# Varying a minibinder against hypoxanthine DNA glycosylase

The target was hypoxanthine DNA glycosylase from *Methanosarcina barkeri*.

Target sequence: MKKQGFPPVIDENTEILILGSLPGDVSIRKHQYYGHPGNDFWRLLGSIIGEDLQSINYQNRLEALKRNKIGLWDVFKAGKREGNEDTKIKDEEINQFSILKDMAPNLKLVLFNGKKSGEYEPILRAMGYETKILLSSSGANRRSLKSRKSGWAEAFKR

Starting minibinder: VSEEKIRQLREILEEWGYLDVFEEVMELIPRFTEKELAQLELIIDLMLEIKEKIRKAKDGEDKGRYKQIMRHLIEELVLFLAEVRRRIEQ

Structure prediction before any mutation:
Amino acid sequence: MKKQGFPPVIDENTEILILGSLPGDVSIRKHQYYGHPGNDFWRLLGSIIGEDLQSINYQNRLEALKRNKIGLWDVFKAGKREGNEDTKIKDEEINQFSILKDMAPNLKLVLFNGKKSGEYEPILRAMGYETKILLSSSGANRRSLKSRKSGWAEAFKR
Amino acid sequence: VSEEKIRQLREILEEWGYLDVFEEVMELIPRFTEKELAQLELIIDLMLEIKEKIRKAKDGEDKGRYKQIMRHLIEELVLFLAEVRRRIEQ
Repeated sequence: MKKQGFPPVIDENTEILILGSLPGDVSIRKHQYYGHPGNDFWRLLGSIIGEDLQSINYQNRLEALKRNKIGLWDVFKAGKREGNEDTKIKDEEINQFSILKDMAPNLKLVLFNGKKSGEYEPILRAMGYETKILLSSSGANRRSLKSRKSGWAEAFKR
Repeated sequence: VSEEKIRQLREILEEWGYLDVFEEVMELIPRFTEKELAQLELIIDLMLEIKEKIRKAKDGEDKGRYKQIMRHLIEELVLFLAEVRRRIEQ
């Protein structure tokens, strides 16, 4: 059965959008972006924006992103996943990115959280956005912790 | 935009069944601003990159993904031309 992605977390003030691929099973069950405790997303992002995102609830995490003009979405509207790895996503249906022009008119920078979502960078570039591809926040990338954190910090600079 | 890139755009659009879109590009291009010319060139460069990825694709799932991206790039070109036309008609 195809799994459905989440609606975007964006608003009129959003200047940076982070695109993943498709939420994992834990995130779907929680109805929360990056809900798996093994994912380093909230720790990484917190270090970049100078807020402790790990110790607060999900709604306050979203409010912190809103204050920092950061949005969340995924590339895929739907897909079938064999296992929990991005490389195993099949029958991908892409979100309609054209809505970003209306819903987030101040968006300038799109960051792809991982290689799978990053394959779709040309679409966002053709729309006129600056794009960068991040080393995924997945716990599997912890061996590269320092370089990942540096790469993420550099990517948020315009 | 170089004559070679225009020729390559024509080849892509013809292959994908969008020669009418190419004719619109040629109709409007004399009236593009400098910024619009740069945007067209960016879109062409992205299409060329994806065309090469389609050619090199090792399996059908990868090829299918790159073809999907090409369709979206063509849609972005269509939307871009509509924006140019609206500007001209204001």

All structures and outcomes here were computed, and none was measured in an experiment.

## The contact faces of binder helices 3 and 4

The first candidate, p.Tyr66Lys/p.Ile69Gln, changed helix 4 of the starting design, the initial baseline. Binder Tyr66 had grazed target Glu119, while Ile69 lay against the target's Tyr120, Pro122 and Ile123. Swapping in the pair left a far weaker predicted binder, which could not be placed reliably on the target. A polar glutamine probably suited that hydrophobic patch poorly, though the lysine may have shared the blame.

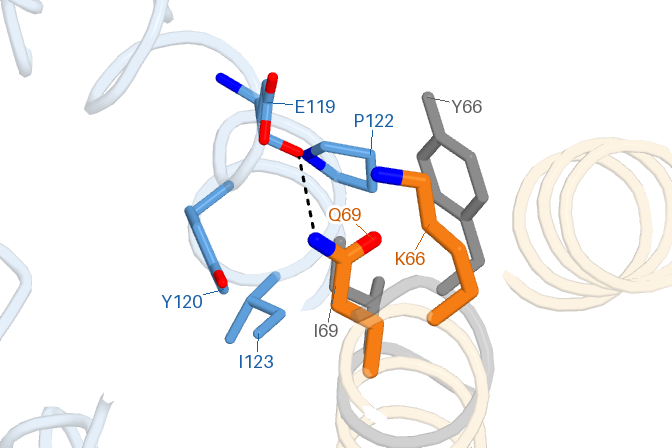
Close-up of p.Tyr66Lys/p.Ile69Gln, with old side chains in gray, new ones in orange, and target Glu119, Tyr120, Pro122 and Ile123 in blue. Throughout, dashed lines are the polar contacts of just the one model drawn; the description keeps to bonds found in a majority of the models.

On helix 3, p.Leu42Tyr/p.Ile50Met replaced a leucine resting on target Arg125 and an isoleucine resting on target Pro122. With these changes, predicted binding went down sharply. Both new side chains kept those partners, and the tyrosine even added a hydrogen bond to Arg125, so the contacts did not explain the loss.

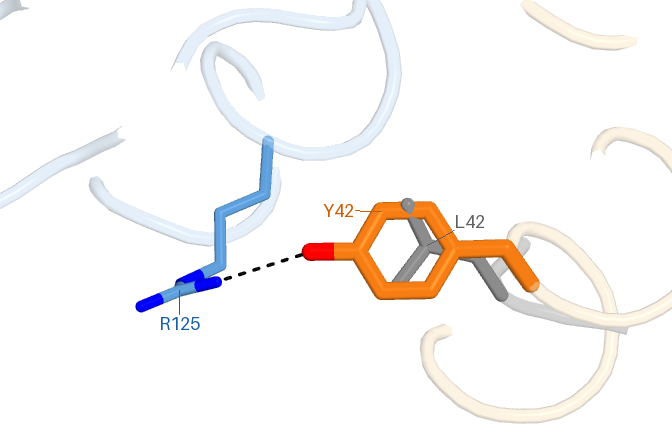
The p.Leu42Tyr change beside target Arg125.

The next candidate carried p.Leu42Tyr alone, again replacing the leucine against target Arg125. Modelled affinity stood far below that of the baseline, so this change was enough to do the damage. The tyrosine again packed and hydrogen-bonded with Arg125. Its larger, rigid ring may have fitted poorly, and a hydrogen bond that competes with water often earns little.

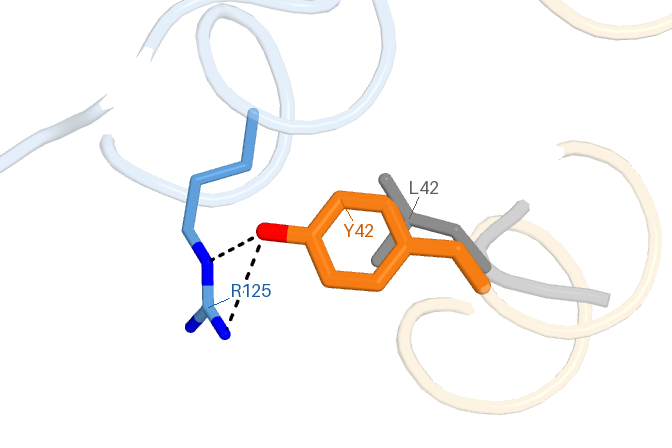
The lone p.Leu42Tyr change with target Arg125.

In p.Arg65Gly/p.Leu73Glu, the outgoing arginine had leaned on target Tyr120, near the like-charged target Lys116, and the leucine had brushed the target's Pro122, Ile123 and Ala126. The computed outcome was a greatly destabilized complex. The binder sat in a different pose, with its Gly65 backbone hydrogen-bonded to target Gln54 and its Glu73 salt-bridged to target Lys30. Glycine can loosen a helix, and a charge is costly beside a nonpolar surface, so either change could have undermined the original pose.

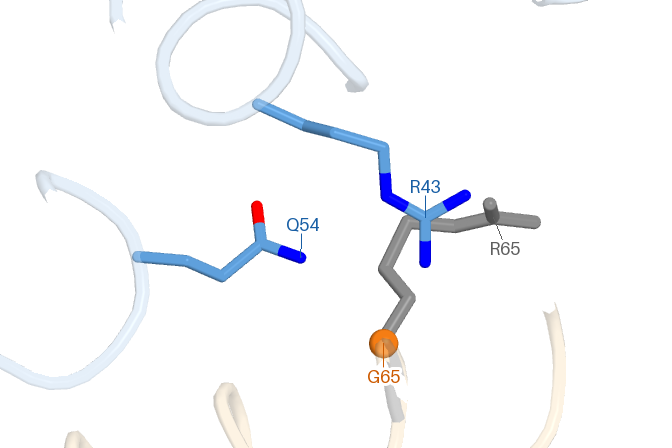
The p.Arg65Gly change near target Arg43 and Gln54, with the old binder overlaid on the new pose.

Binding was then modelled for p.Glu61Tyr, at a helix 4 glutamate that only just reached target Lys90. The change neither helped nor hurt appreciably, and it was not kept. The tyrosine packed against the target's Lys88 and Glu92 and hydrogen-bonded to Glu92 and the Ile89 backbone, while binder Arg65 gained a salt bridge to target Glu119. Extra contact with this target loop apparently added little.

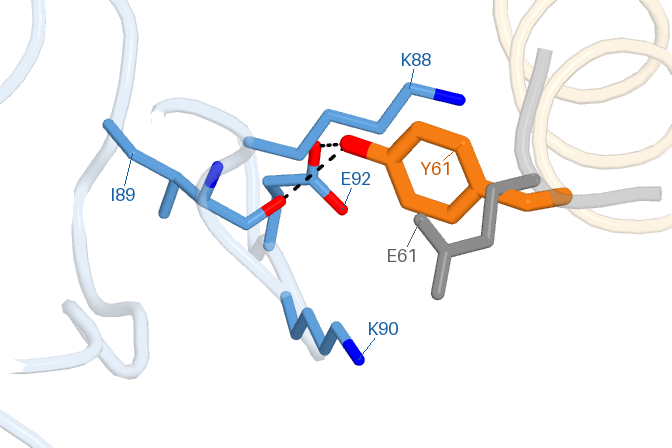
The p.Glu61Tyr change among target Lys88, Ile89, Lys90 and Glu92.

The pair p.Ile43His/p.Arg65Tyr spanned both helices, replacing an isoleucine that skimmed target Ala126 and the arginine on target Tyr120. In the model, it left the binder much worse at binding. No dependable pose emerged, so there were no new contacts to interpret. A polar ring at position 43 or the loss of the flexible, charged arginine could each have been responsible.

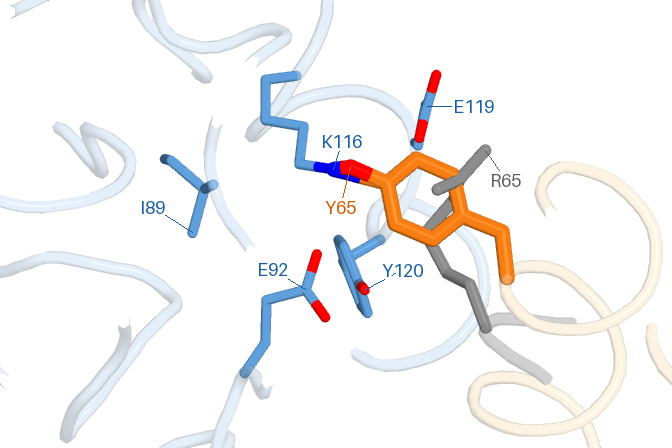
The p.Arg65Tyr change with target Ile89, Glu92, Lys116, Glu119 and Tyr120.

With p.Leu46Ile/p.His72Asp, the changes fell on a leucine spanning the target's Pro122, Arg125 and Ala126 and a histidine against target Ile123. Swapping them in gave a far weaker predicted binder. Both positions kept their partners, and salt bridges appeared from binder Glu49, Arg65 and Glu76 to target Arg125, Glu119 and Lys101, respectively, although binder Gln68 lost touch with target Ile94. An aspartate against a hydrophobic side chain, or the altered branching at position 46, may have cost more than those bridges returned.

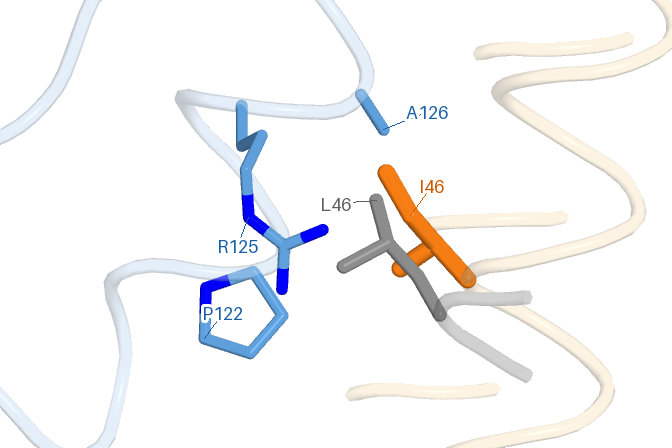
The p.Leu46Ile change against target Pro122, Arg125 and Ala126.

The histidine beside target Ile123 was next changed by itself, in p.His72Val. Predicted binding stayed about where it was, and the baseline kept its histidine. Valine also packed against Ile123, suggesting that a small nonpolar side chain could do the work of the ring.

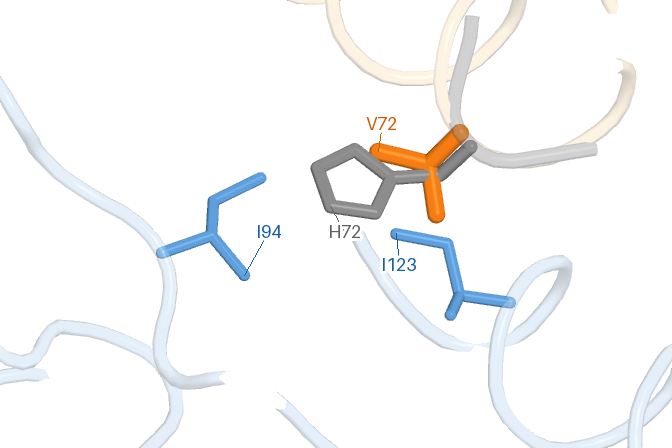
The p.His72Val change next to target Ile94 and Ile123.

## Binder helix 2 and the edge by target Pro122

The change p.Met26Lys involved a helix 2 methionine with no lasting contact with the target. Computed affinity stood about level with that of the baseline, and the change was set aside. The lysine made no persistent contact either, as expected for a position away from the interface.

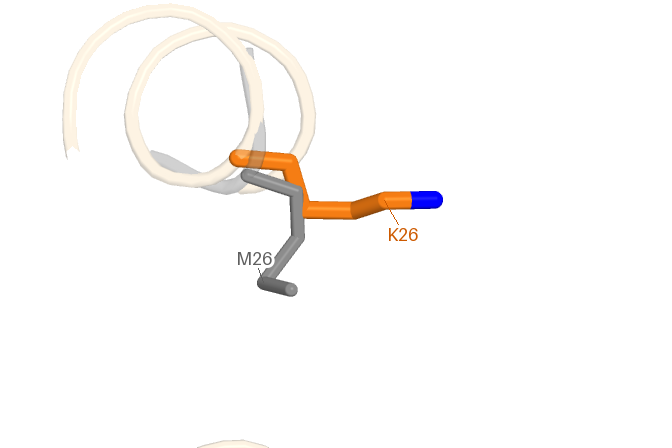
The p.Met26Lys change, with no target residue near enough to be drawn.

Back on helix 3, p.Ile50Phe enlarged the side chain touching target Pro122. The predicted outcome was an essentially unchanged complex, so isoleucine stayed. Phenylalanine still met Pro122, while binder Arg65 gained a salt bridge to target Glu119 and binder Leu46 lost its packing against target Arg125. Position 50 seemed to have room for a ring without benefiting from it.

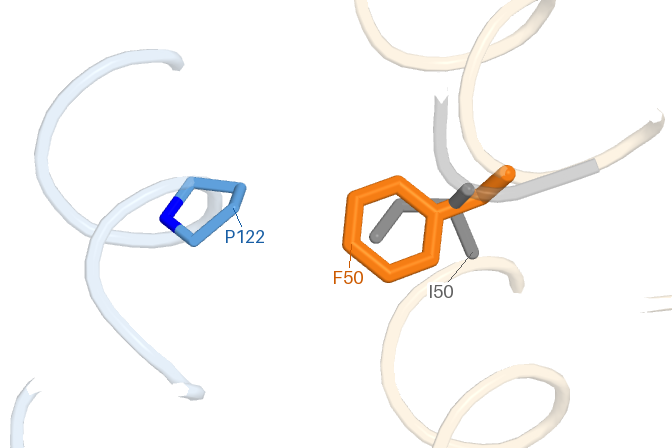
The p.Ile50Phe change beside target Pro122.

## Around target Ala126 and Met127

In p.Gln39Arg/p.Leu73Ile, the original glutamine had hydrogen-bonded to the backbone of target Ala126, and the leucine had made only glancing contact with the target's Pro122, Ile123 and Ala126. Binding was modelled for the pair, which helped and became the new baseline. Binder Arg39 hydrogen-bonded to the backbones of target Ala126 and Met127 and packed against Met127, despite the nearby positive charge of target Lys101. Binder Ile73 settled onto target Pro122 and Ala126. Arginine suits the exposed carbonyls at the end of a helix, and isoleucine seemed to fit more closely, but neither could be credited alone.

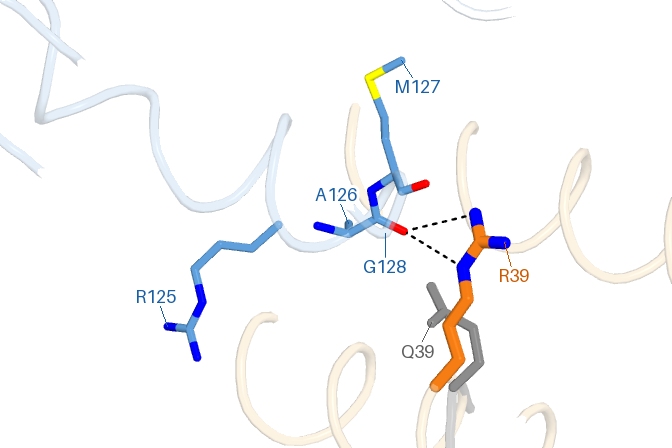
The p.Gln39Arg change with target Arg125, Ala126, Met127 and Gly128.

On that baseline, p.Glu76Ala shortened a helix 4 glutamate lying against target Ala126 and Met127. In the model, it left the binder better at binding, and it too was carried forward. Alanine kept the same packing partners. The likely gain came from no longer holding a carboxylate against a nonpolar surface, perhaps helped by alanine's preference for helices.

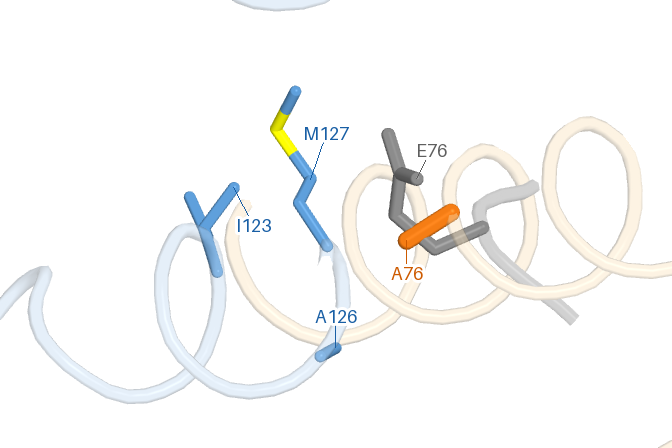
The p.Glu76Ala change facing target Ile123, Ala126 and Met127.

The candidate p.Leu46Tyr/p.Ile50Val changed the leucine across the target's Pro122, Arg125 and Ala126, along with an isoleucine that now only grazed Pro122. Swapping in both left a weaker predicted binder. The tyrosine kept Pro122 and Arg125 but lost Ala126, and the valine made no lasting contact. Binder Ile73 traded target Ala126 for Ile123, and binder Gln68 gained a hydrogen bond to the backbone of target Ile94. The bulky ring may have eased the binder away from Ala126, although its effect was not separated from the valine's.

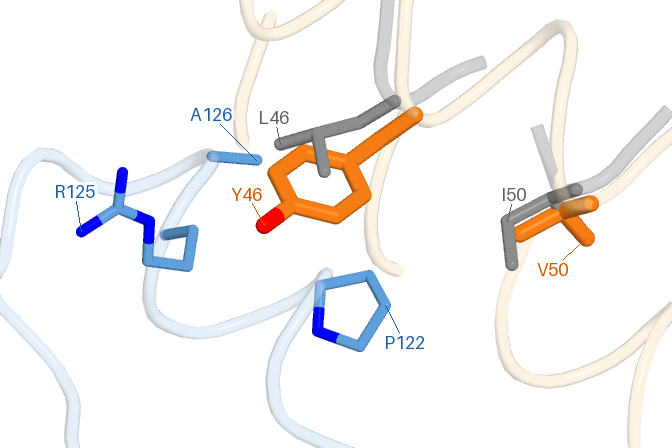
The p.Leu46Tyr/p.Ile50Val changes with target Pro122, Arg125 and Ala126.

Next came p.Arg39Val/p.Glu61Asp. The arginine had bonded to the backbones of target Ala126 and Met127 and packed against Met127 and Gly128, while the glutamate sat near the like-charged target Glu92. With both changed, predicted binding went down. Neither new residue stayed in contact with the target, and binder Leu42 lost its hold on target Arg125. Valine and aspartate are both less favorable in helices than the residues they replaced, so either might have disturbed the local structure.

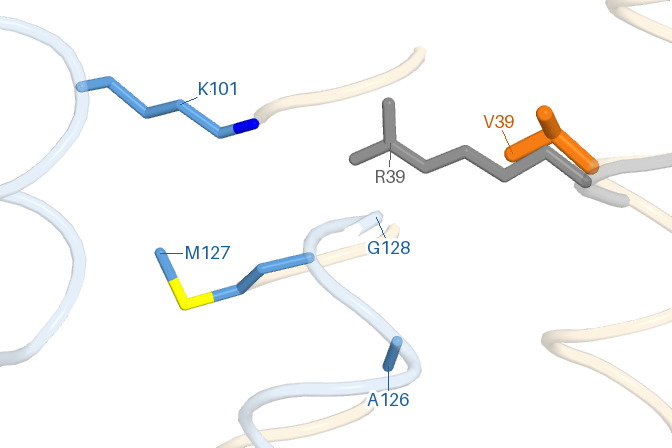
The p.Arg39Val change near target Lys101, Ala126, Met127 and Gly128.

The single change p.Arg39Ser removed the same arginine from the target's Ala126, Met127 and Gly128. Modelled affinity stood roughly level with that of the baseline, which was retained. Serine formed no regular contact with the target, so the arginine's hydrogen bonds appeared dispensable here. Their loss alone was therefore unlikely to explain the previous candidate.

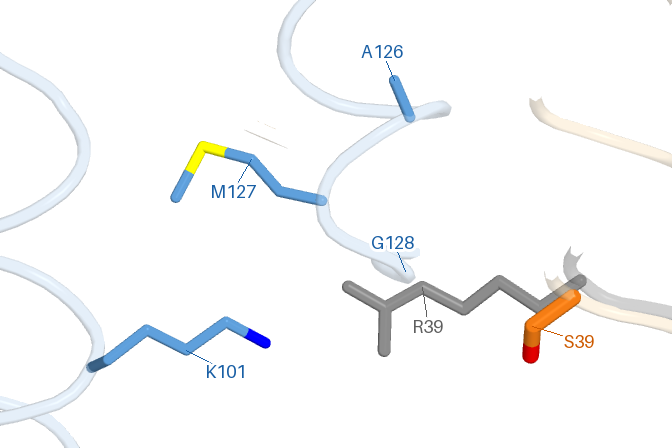
The p.Arg39Ser change near target Lys101, Ala126, Met127 and Gly128.

## The patch around target Ile123 and its rim

In p.His72Leu, the outgoing histidine lay against both Ile94 and Ile123 of the target. The computed outcome was a complex of about the same stability, and the change was not adopted. Leucine touched the same isoleucines. As with valine earlier, an uncharged packing surface seemed sufficient.

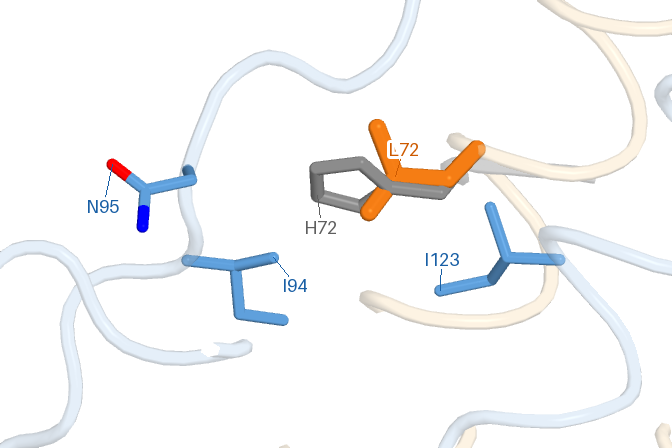
The p.His72Leu change with target Ile94, Asn95 and Ile123.

At the rim, p.Arg39Leu put a hydrophobic residue in place of the arginine bonded to the backbones of target Ala126 and Met127. When binding was modelled, the change neither clearly helped nor hurt, and arginine stayed. Leucine packed only against target Gly128, further suggesting that position 39 contributed little in this background.

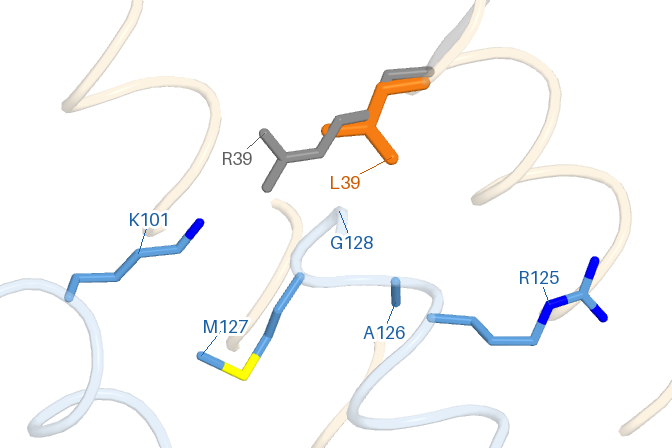
The p.Arg39Leu change among target Lys101, Arg125, Ala126, Met127 and Gly128.

The pair p.Ile69Val/p.Ile73Tyr shrank the isoleucine on target Tyr120 and Ile123 and enlarged the one on target Pro122 and Ala126. In the model, the binder appeared no better or worse, so the baseline held. Valine kept its position's partners, and tyrosine met target Pro122 and Ile123. Binder Arg65 switched its salt bridge from target Glu119 to Glu92, binder Glu61 hydrogen-bonded to the backbone of the like-charged target Asp91, and binder Leu46 lost contact with target Arg125. The interface seemed able to absorb this shift in bulk while the hydrophobic patch stayed covered.

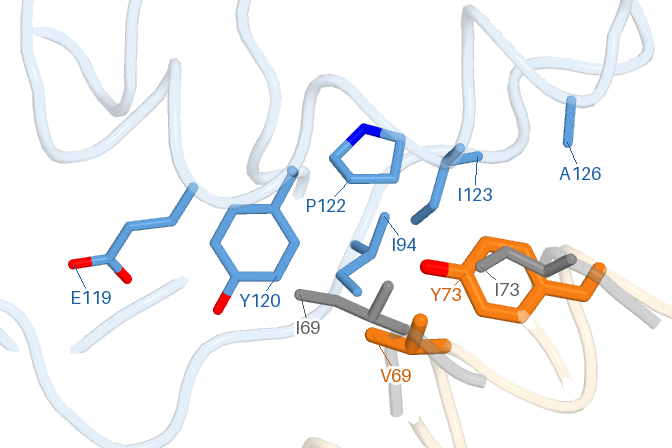
The p.Ile69Val/p.Ile73Tyr changes with target Ile94, Glu119, Tyr120, Pro122, Ile123 and Ala126.

## The whole interface

The best design in the series carried p.Gln39Arg/p.Leu73Ile/p.Glu76Ala. It ranked far above the start in predicted binding, with a confidently modelled interface.

Final minibinder: VSEEKIRQLREILEEWGYLDVFEEVMELIPRFTEKELARLELIIDLMLEIKEKIRKAKDGEDKGRYKQIMRHIIEALVLFLAEVRRRIEQ

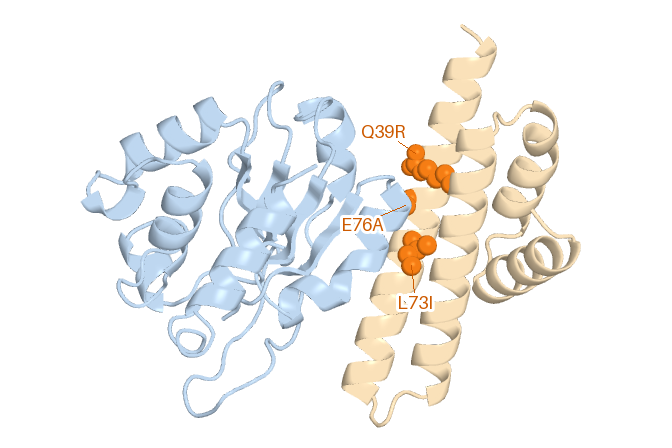
The whole final complex, with the target in pale blue, the binder in pale orange and side chains that differ from the start as orange spheres.

The predictions favored close, largely nonpolar packing over the target's Tyr120, Pro122, Ile123, Ala126 and Met127. Binder helix 3 supplied the aliphatic Ile43 and Leu46, with Leu42 against neighboring target Arg125. Helix 4 supplied the hydrophobic Ile69 and Ile73 and the small Ala76, the only change that improved predicted binding when made alone. Binder position 72 accepted histidine, valine or leucine. Charges sat around the edge, where binder Arg65 and Glu83 paired with target Glu119 and Lys101, and binder positions 39, 50 and 61 allowed some variety.

The clearest thing to avoid was tyrosine at binder position 42. The predictions also disfavored candidates that put polar or acidic residues at binder positions 43, 69, 72 or 73, replaced Leu46 or Arg65, or combined Val39 with Asp61, though all of that evidence came from paired changes. Added hydrogen bonds and salt bridges were no reliable guide, and the predictions more consistently favored well-fitting, uncharged side chains over the target's hydrophobic patch.